# Side-chain changes in a minibinder against a BadM/Rrf2 family regulator

Target, a BadM/Rrf2 family transcriptional regulator from Pseudomonadota: MQLTAHTDYALRVLIYLTINTEKLVTITELAEFFGVSRNHLVKVVHKLGIKGFVQTVRGKGGGIRLSRPAREISVGNVVREVEGRFQMAECFNPKKQGHCALQTNCGLIGLLGGALEQFLQTLDKAVLSDLVPGPVPGGLDAVPPKQG

Starting binder, 76 residues: DPEEEDFYEAGERIAAEAAPEGYEVIPFLDEDDPDVFVVAAIDLERGTVDFLILPKGFSRREIERRIRRFVRRFRQ

Backbone model:
């Protein structure tokens, strides 16, 4: 199973904003940091904006920021909102309803649905702040030079 | 769909013609809402972005008016 590139970059943008909470981050800064086109990023930022994860601020000193604290943003919810439908098989597609002879009592639908739920439940255990390093506690104490 | 293509083509053409100097204007379709058309405007000097959402069903004249008003705000 693979997340779409759209969802992958949505998560990367959110992580970047989490690291840089002290400023408004520009679309140009994101494009330069990730090495991707502004065309791609505006679609990602638009999706995150309409889903309520980021806010855009225009004008002098403007940019993009998280709409709420990173500790309050569930990774599982980001994936659900941005990825939308997980089509692990044709029978998960509502436009294909009724095309499979086994659909009314198919154990595969139940099994794949359960696996998807476990995947999302794993992501539900994390918030955005869990995905970035915490504050540096004073240099040497954070990375002990000793083994043993 | 000729009606959807006509609406999008008009919006795309108008956005390209109305882009002020120093701005990049990027039209796109919203994957989650087939009844809207999105115009992103990027201030190339500031690196900021703003979005205009255009619902389906506007006349070409109204599309043009809304896009031109949107990009005019960026000249400030």
């Amino acid at each position: 199973m693979q997340l779409t590139a759209h969802t992958d970059y949505a998560l990367r943008v959110l992580i970047y904003l989490t690291i840089n909470t002290e400023k408004l981050v520009t679309i140009t800064e994101l494009a330069e940091f990730f090495g991707v086109s502004r065309n791609h990023l505006v679609k990602v930022v638009h999706k995150l904006g309409i889903k309520g994860f980021v806010q855009t601020v225009r004008g002098k000193g403007g940019g993009i920021r998280l709409s709420r604290p990173a500790r309050e943003i569930s990774v599982g919810n980001v994936v659900r909102e941005v990825e939308g439908r997980f089509q692990m098989a044709e029978c998960f597609n509502p436009k294909k309803q009724g095309h499979c002879a086994l659909q009314t009592n198919c154990g595969l639908i139940g099994l794949l649905g359960g696996a998807l739920e476990q995947f999302l439940q794993t992501l539900d255990k994390a918030v955005l702040s869990d995905l970035v390093p915490g504050p540096v506690p004073g240099g040497l104490d954070a990375v002990p030079p000793k083994q043993g | 769909d000729p009606e959807e293509e006509d609406f999008y083509e008009a919006g795309e053409r108008i956005a390209a013609e109305a882009a002020p100097e120093g701005y990049e204007v990027i039209p796109f379709l919203d994957e989650d809402d087939p009844d809207v058309f999105v115009v992103a405007a990027i201030d190339l000097e500031r690196g900021t972005v703003d979005f205009l959402i255009l619902p389906k069903g506007f006349s070409r004249r109204e599309i043009e008016r809304r896009i031109r008003r949107f990009v005019r705000r960026f000249r400030q």

The target site comprises a helical face carrying Arg38, Val42, His46 and Lys47, a hydrophobic patch at Ile27 and Ile64, and a strand and loop running from Thr56 to Gly62. The binder covers it mainly with three strands and their loops.

All structures and outcomes here are computed predictions; none is measured. Every change is made in the binder, on the best design so far, called the parent sequence.

## 1. Arginine 46 to leucine

Binder Arg46 sits in a loop against target Gly59 and Lys60. With leucine there, the binder is predicted to grip about as tightly as the parent sequence, which is kept. Leu46 meets the same residues, suggesting that this contact needs no charge.

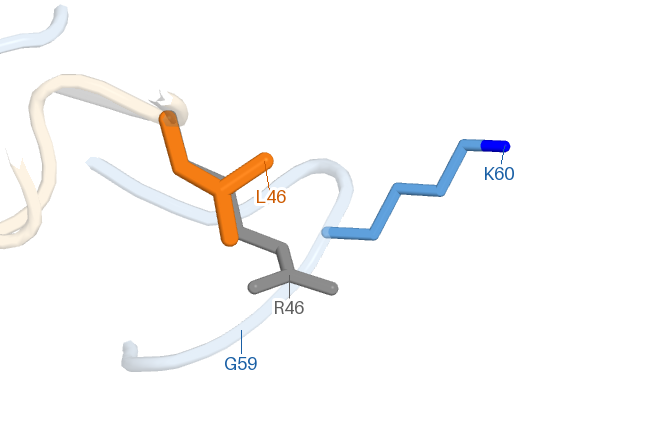
Arginine 46 (gray, old) to leucine (orange, new), with target Gly59 and Lys60 (blue). In every panel, a dashed line is a polar contact in that particular model; the discussion ignores those that don't recur across predictions.

## 2. Arginine 13 to glutamine

Arg13, in the binder's first helix, has no lasting target contact. The change leaves predicted binding about the same and is not kept. Gln13 also makes no stable contact, which probably explains the tie.

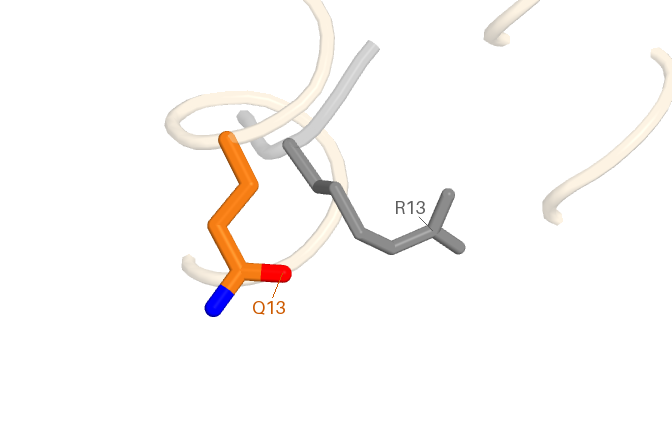
Arginine 13 to glutamine, with no target residue near enough to draw.

## 3. Alanine 40 to arginine, arginine 46 to glutamine

Ala40, on the binder's second strand, rests on target Val42, while binder Arg46 meets target Gly59 and Lys60. Next to the parent sequence, this design is predicted to bind far worse and is dropped. No reliable bound arrangement emerges. Crowding at position 40 is plausible, but this design alone cannot separate the changes.

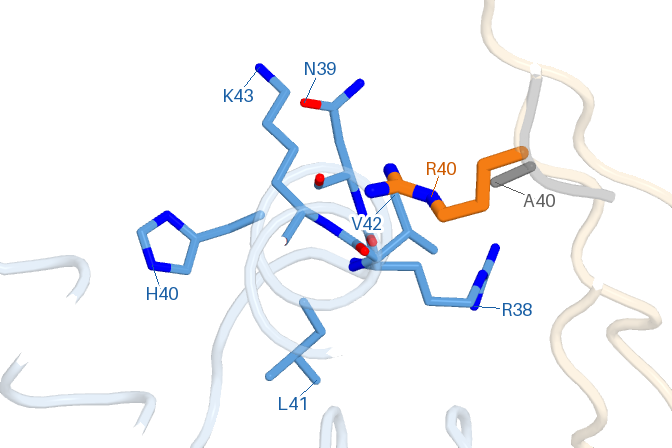
Alanine 40 to arginine, overlaid on the parent's pose, with target Arg38 through Lys43.

## 4. Arginine 73 to valine

Arg73, in the binder's second helix, holds a positive charge near the likewise positive target Arg58. Valine gives parity in predicted affinity, so the parent sequence stays. Val73 only grazes that arginine, and removing the repulsion appears insufficient for a gain.

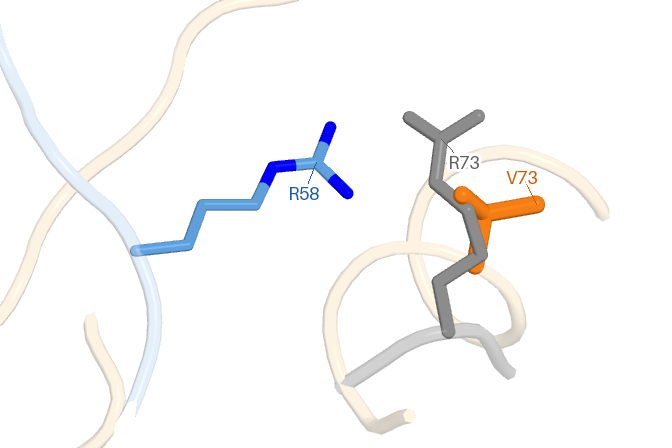
Arginine 73 to valine, with target Arg58.

## 5. Valine 38 to isoleucine

Val38, on the binder's second strand, lies against target His46. In predicted binding, isoleucine ties with the parent sequence and is not kept. Ile38 retains the contact. Binder Asp30 trades its hydrogen bond to target His46 for a salt bridge to target Lys47, and binder Asp32 loses its bridge to target Lys51. The extra methyl group seems tolerated.

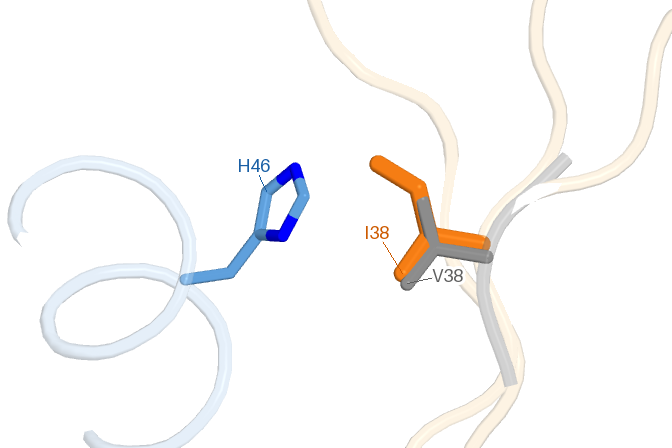
Valine 38 to isoleucine, with target His46.

## 6. Arginine 46 to glutamine

Binder Arg46, beside target Gly59 and Lys60, now becomes glutamine on its own. The binder is expected to hold about as tightly as the parent sequence, which stays. Gln46 still leans on target Lys60. This points to binder Arg40 as the problem in design 3.

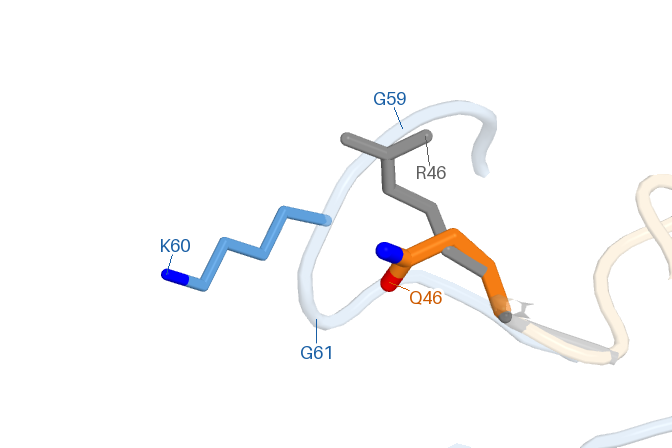
Arginine 46 to glutamine, with target Gly59, Lys60 and Gly61.

## 7. Arginine 46 to threonine

A short, branched side chain replaces the arginine lying along target Gly59 and Lys60. The modelled binder is essentially unchanged in strength, and arginine stays. Thr46 only brushes target Thr26 and Lys60, so close packing here appears dispensable.

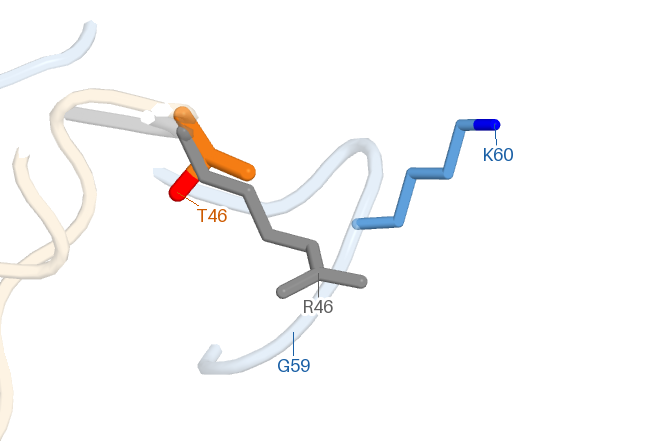
Arginine 46 to threonine, with target Gly59 and Lys60.

## 8. Isoleucine 26 to leucine, aspartate 30 to serine

Ile26, on the binder's first strand, contacts target Asn39 and Val42; Asp30, in the following loop, hydrogen-bonds to target His46. Compared with the parent sequence, the design is predicted to bind worse and is dropped.

Leu26 keeps both partners, but Ser30 hardly reaches the histidine. Binder Ile42 and Ile53 also lose their packing on target Ile27 and His46, respectively. The missing hydrogen bond, the altered branching or both could be responsible.

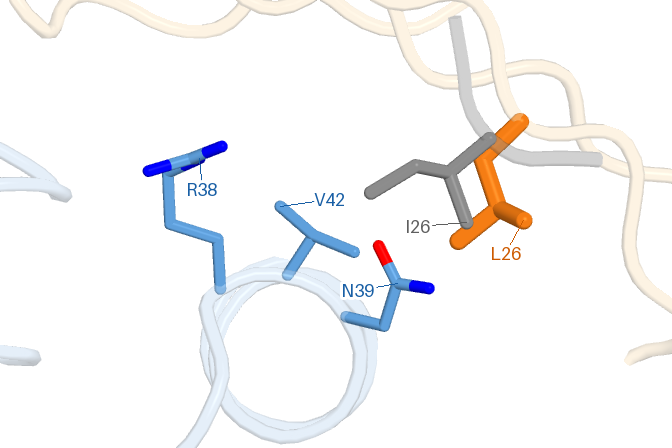
Isoleucine 26 to leucine, with target Arg38, Asn39 and Val42.

## 9. Leucine 44 to methionine, phenylalanine 51 to glycine

Binder loop residue Leu44 grazes target Arg38; Phe51, on the binder's third strand, covers target Val42, Val45 and His46. The pair brings a large loss of predicted affinity and is discarded. The binder can no longer be placed reliably. Glycine removes a central aromatic ring and tends to destabilize strands, making it the likelier cause, though neither change is tested alone.

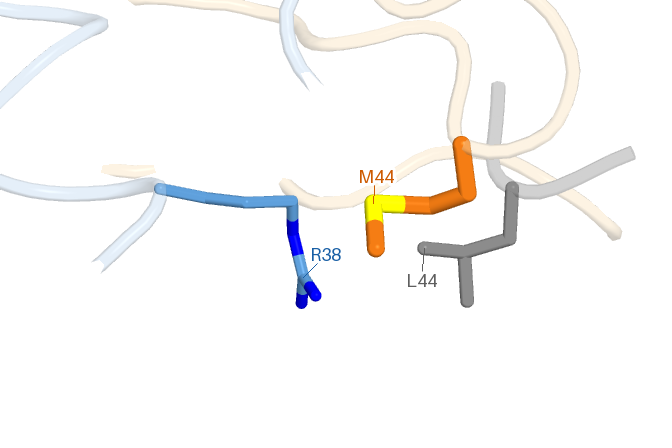
Leucine 44 to methionine, with target Arg38.

## 10. Alanine 40 to arginine

Binder Ala40, whose methyl group meets target Val42, now changes alone. In predicted binding, the advantage goes to the parent sequence by a wide margin, and alanine stays. Again no dependable complex forms, so this change suffices to explain design 3. A long, charged side chain probably cannot fit where the sheet presses against the target helix.

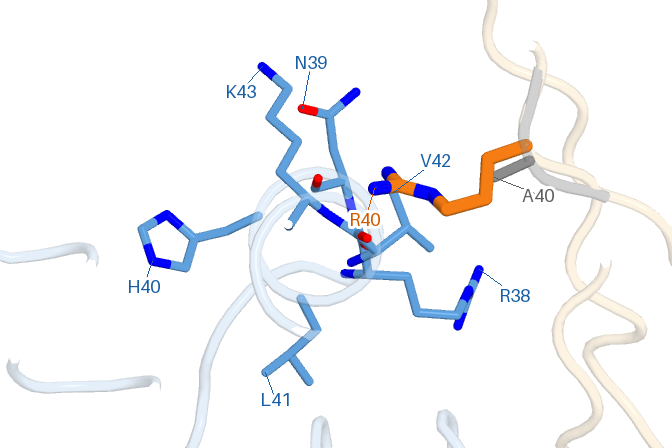
Alanine 40 to arginine, overlaid on the parent's pose, with target Arg38 through Lys43.

## 11. Arginine 73 to aspartate

This change reverses the charge of binder Arg73, near target Arg58. Once it is made, the binder is predicted to grip more tightly, and the design becomes the parent sequence.

Asp73 makes a backbone hydrogen bond to target Arg58, while binder Asp32 loses its salt bridge to target Lys51. Since valine only ties, the gain plausibly comes from the new bond or from placing negative charge near the arginine, beyond simply relieving repulsion.

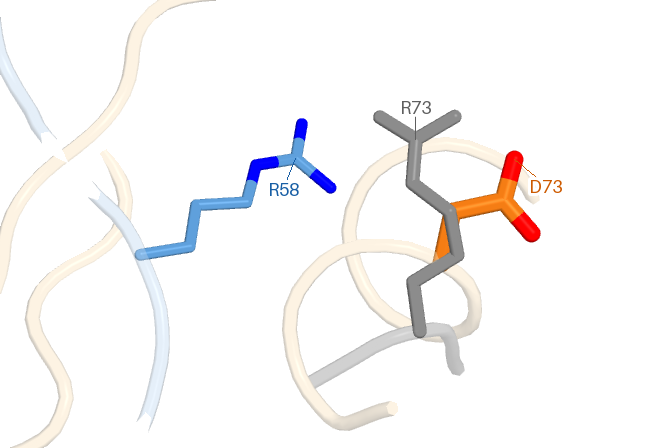
Arginine 73 to aspartate, with target Arg58.

## 12. Arginine 46 to asparagine

In the new parent sequence, binder Arg46 still meets target Gly59 and Lys60. Asparagine makes for a binder of similar predicted strength and is not kept. Like threonine, it lightly touches target Thr26 and Lys60, again suggesting a permissive position.

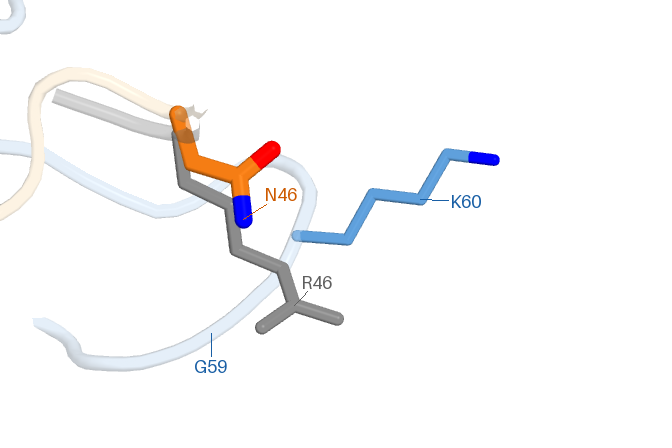
Arginine 46 to asparagine, with target Gly59 and Lys60.

## 13. Aspartate 33 to asparagine, leucine 54 to isoleucine

Neither Asp33, in a binder loop, nor Leu54, on its third strand, contacts the target consistently. Next to the parent sequence, the design is predicted to bind better, and both changes are carried forward.

Asn33 just reaches target Ile50, and Ile54 has no stable contact. The contacts do not explain the gain, and neither change can be credited alone.

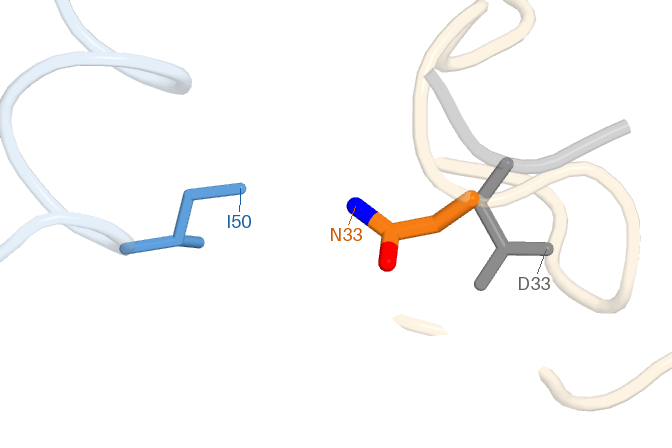
Aspartate 33 to asparagine, with target Ile50.

## 14. Phenylalanine 70 to aspartate

Phe70, in the binder's second helix, skims target Arg58. Aspartate brings a loss of predicted affinity and is dropped. Asp70 makes no lasting contact. Binder Leu44, which in this parent sequence rests on target Arg38, loses that contact, and binder Ile53 leaves target His46, although binder Asp32 regains its bridge to target Lys51. The ring may support the binder's own fold, and so position the sheet.

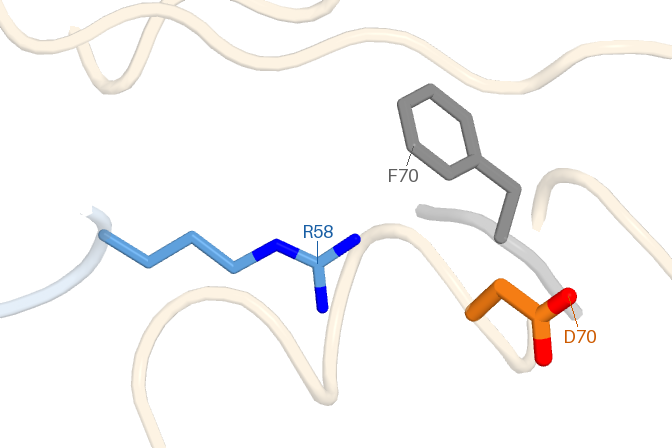
Phenylalanine 70 to aspartate, with target Arg58.

## 15. Aspartate 32 to phenylalanine

Binder loop residue Asp32 forms a salt bridge with target Lys47. In computed binding, phenylalanine ties with the parent sequence, which stays. Phe32 lies against the same lysine, so nonpolar contact may compensate for the lost charge pair.

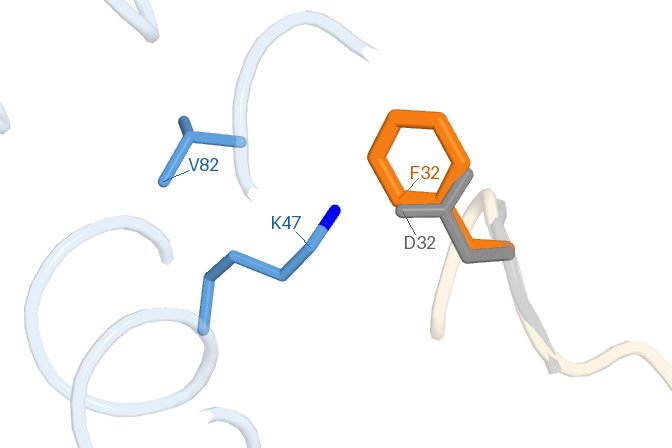
Aspartate 32 to phenylalanine, with target Lys47 and Val82.

## 16. Valine 49 to leucine, phenylalanine 70 to glycine

Val49, on the binder's third strand, nestles against target Ile27 and Ile64; binder Phe70 skims target Arg58. With both changed, the binder is predicted to grip far more loosely than the parent sequence, which is kept.

Leu49 retains target Ile27 but exchanges Ile64 for target Val42 and Val45, while Gly70 makes no stable contact. Binder Ile26 gains target Arg38, but binder Leu44 and Ile53 lose their packing, and binder Asp50 loses its hydrogen bond to target Thr56. A bulkier strand residue, a weakened helix or both may shift the sheet.

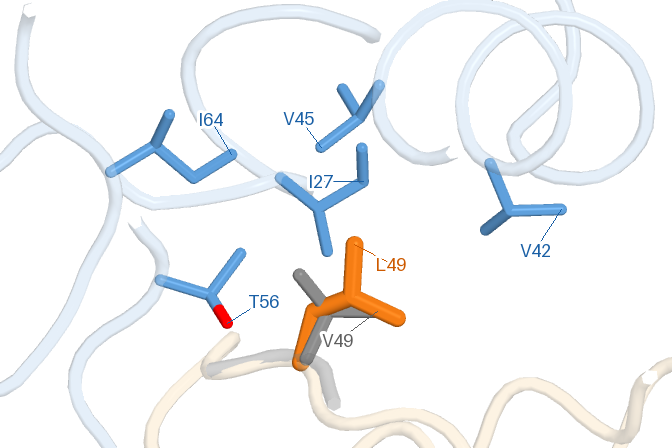
Valine 49 to leucine, with target Ile27, Val42, Val45, Thr56 and Ile64.

## 17. Valine 49 to alanine, aspartate 50 to asparagine

Binder Val49 contacts target Ile27 and Ile64. Its neighbor Asp50 hydrogen-bonds to target Thr56 and lies against target Arg58, forming a salt bridge. The changes make for a worse predicted binder and are dropped.

Ala49 reaches only target Ile27. Asn50 still touches target Arg58 but loses both polar interactions. Binder Ile42, Arg46 and Phe74 also lose contact with target Ile27, Gly59 and Arg58, respectively. Reduced hydrophobic bulk and lost charge could each contribute.

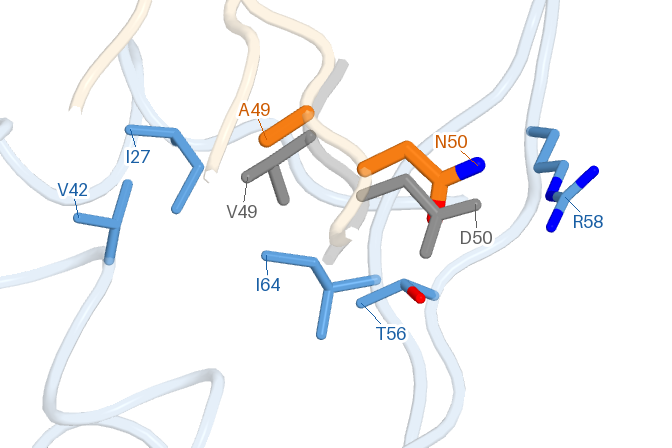
Valine 49 to alanine and aspartate 50 to asparagine, with target Ile27, Val42, Thr56, Arg58 and Ile64.

## 18. Glutamate 24 to tyrosine, aspartate 50 to glutamine

Glu24, on the binder's first strand, pairs with target Arg38, while binder Asp50 engages target Thr56 and Arg58. The result is a large loss of predicted affinity, and the parent sequence stays.

Tyr24 hydrogen-bonds to target Asn39. Gln50 bonds to target Thr56, including its backbone, and touches target Arg58. Binder Asp32 regains target Lys51, while binder Leu44 leaves target Arg38. The new bonds apparently cannot replace the salt bridges to both arginines, though each change's share is unknown.

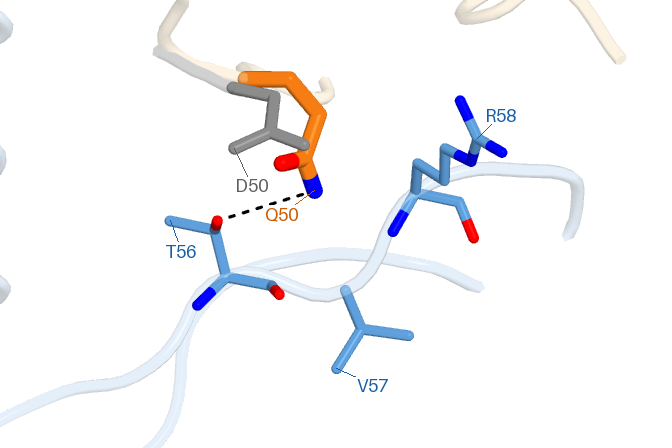
Aspartate 50 to glutamine, with target Thr56, Val57 and Arg58.

## 19. Glutamate 24 to tryptophan

Binder Glu24, the salt-bridge partner of target Arg38, now changes alone. Predicted binding favors the parent sequence, which is kept. Trp24 lies against the arginine, and binder Ile26 loses contact with target Val42. As the tyrosine design also suggests, an aromatic ring seems a poor substitute for negative charge here.

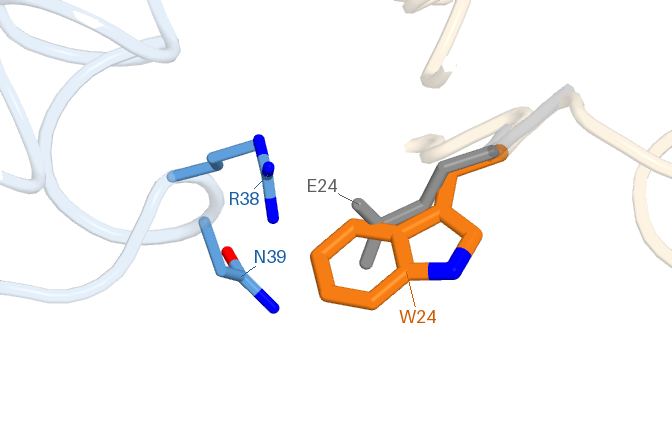
Glutamate 24 to tryptophan, with target Arg38 and Asn39.

## What the predictions favor

The best design overall is design 13: DPEEEDFYEAGERIAAEAAPEGYEVIPFLDEDNPDVFVVAAIDLERGTVDFLIIPKGFSRREIERRIRRFVRDFRQ

It carries arginine 73 to aspartate, aspartate 33 to asparagine and leucine 54 to isoleucine. It is predicted to bind better than the starting binder, with a confidently modelled interface.

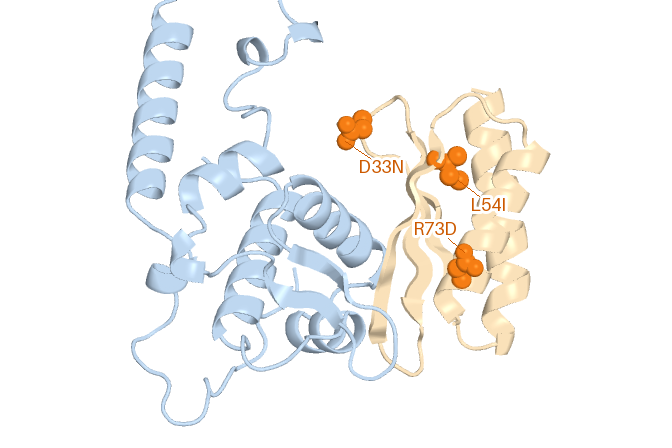
The final complex, with the target pale blue, the binder pale orange and side chains that differ from the start as orange spheres.

The predictions favor a closely fitted hydrophobic sheet. Binder Ile26, Phe28, Val38, Ala40, Ile42, Phe51 and Ile53 cover the target helix around Val42 and His46. Binder Val49 meets target Ile27 and Ile64, and binder Gly47 pairs its backbone with that of target Ile27. A small side chain suits position 40. Valine at 49, an aromatic ring at 51 and the combination of Ile26 and Asp30 also look worth keeping, though that evidence comes from paired changes.

Around this core, the predictions favor acidic residues near the target's arginines: binder Glu24 at target Arg38, and binder Asp50 and Asp73 near target Arg58, although Asp73's hydrogen bond is not evident in the final complex. Binder positions 13, 32, 38 and 46 tolerate the substitutions tried, without gain. The predictions argue against arginine at 40, aromatic rings in place of Glu24, aspartate in place of Phe70 and, less directly, neutralizing Asp50 or putting glycine at 51 or 70.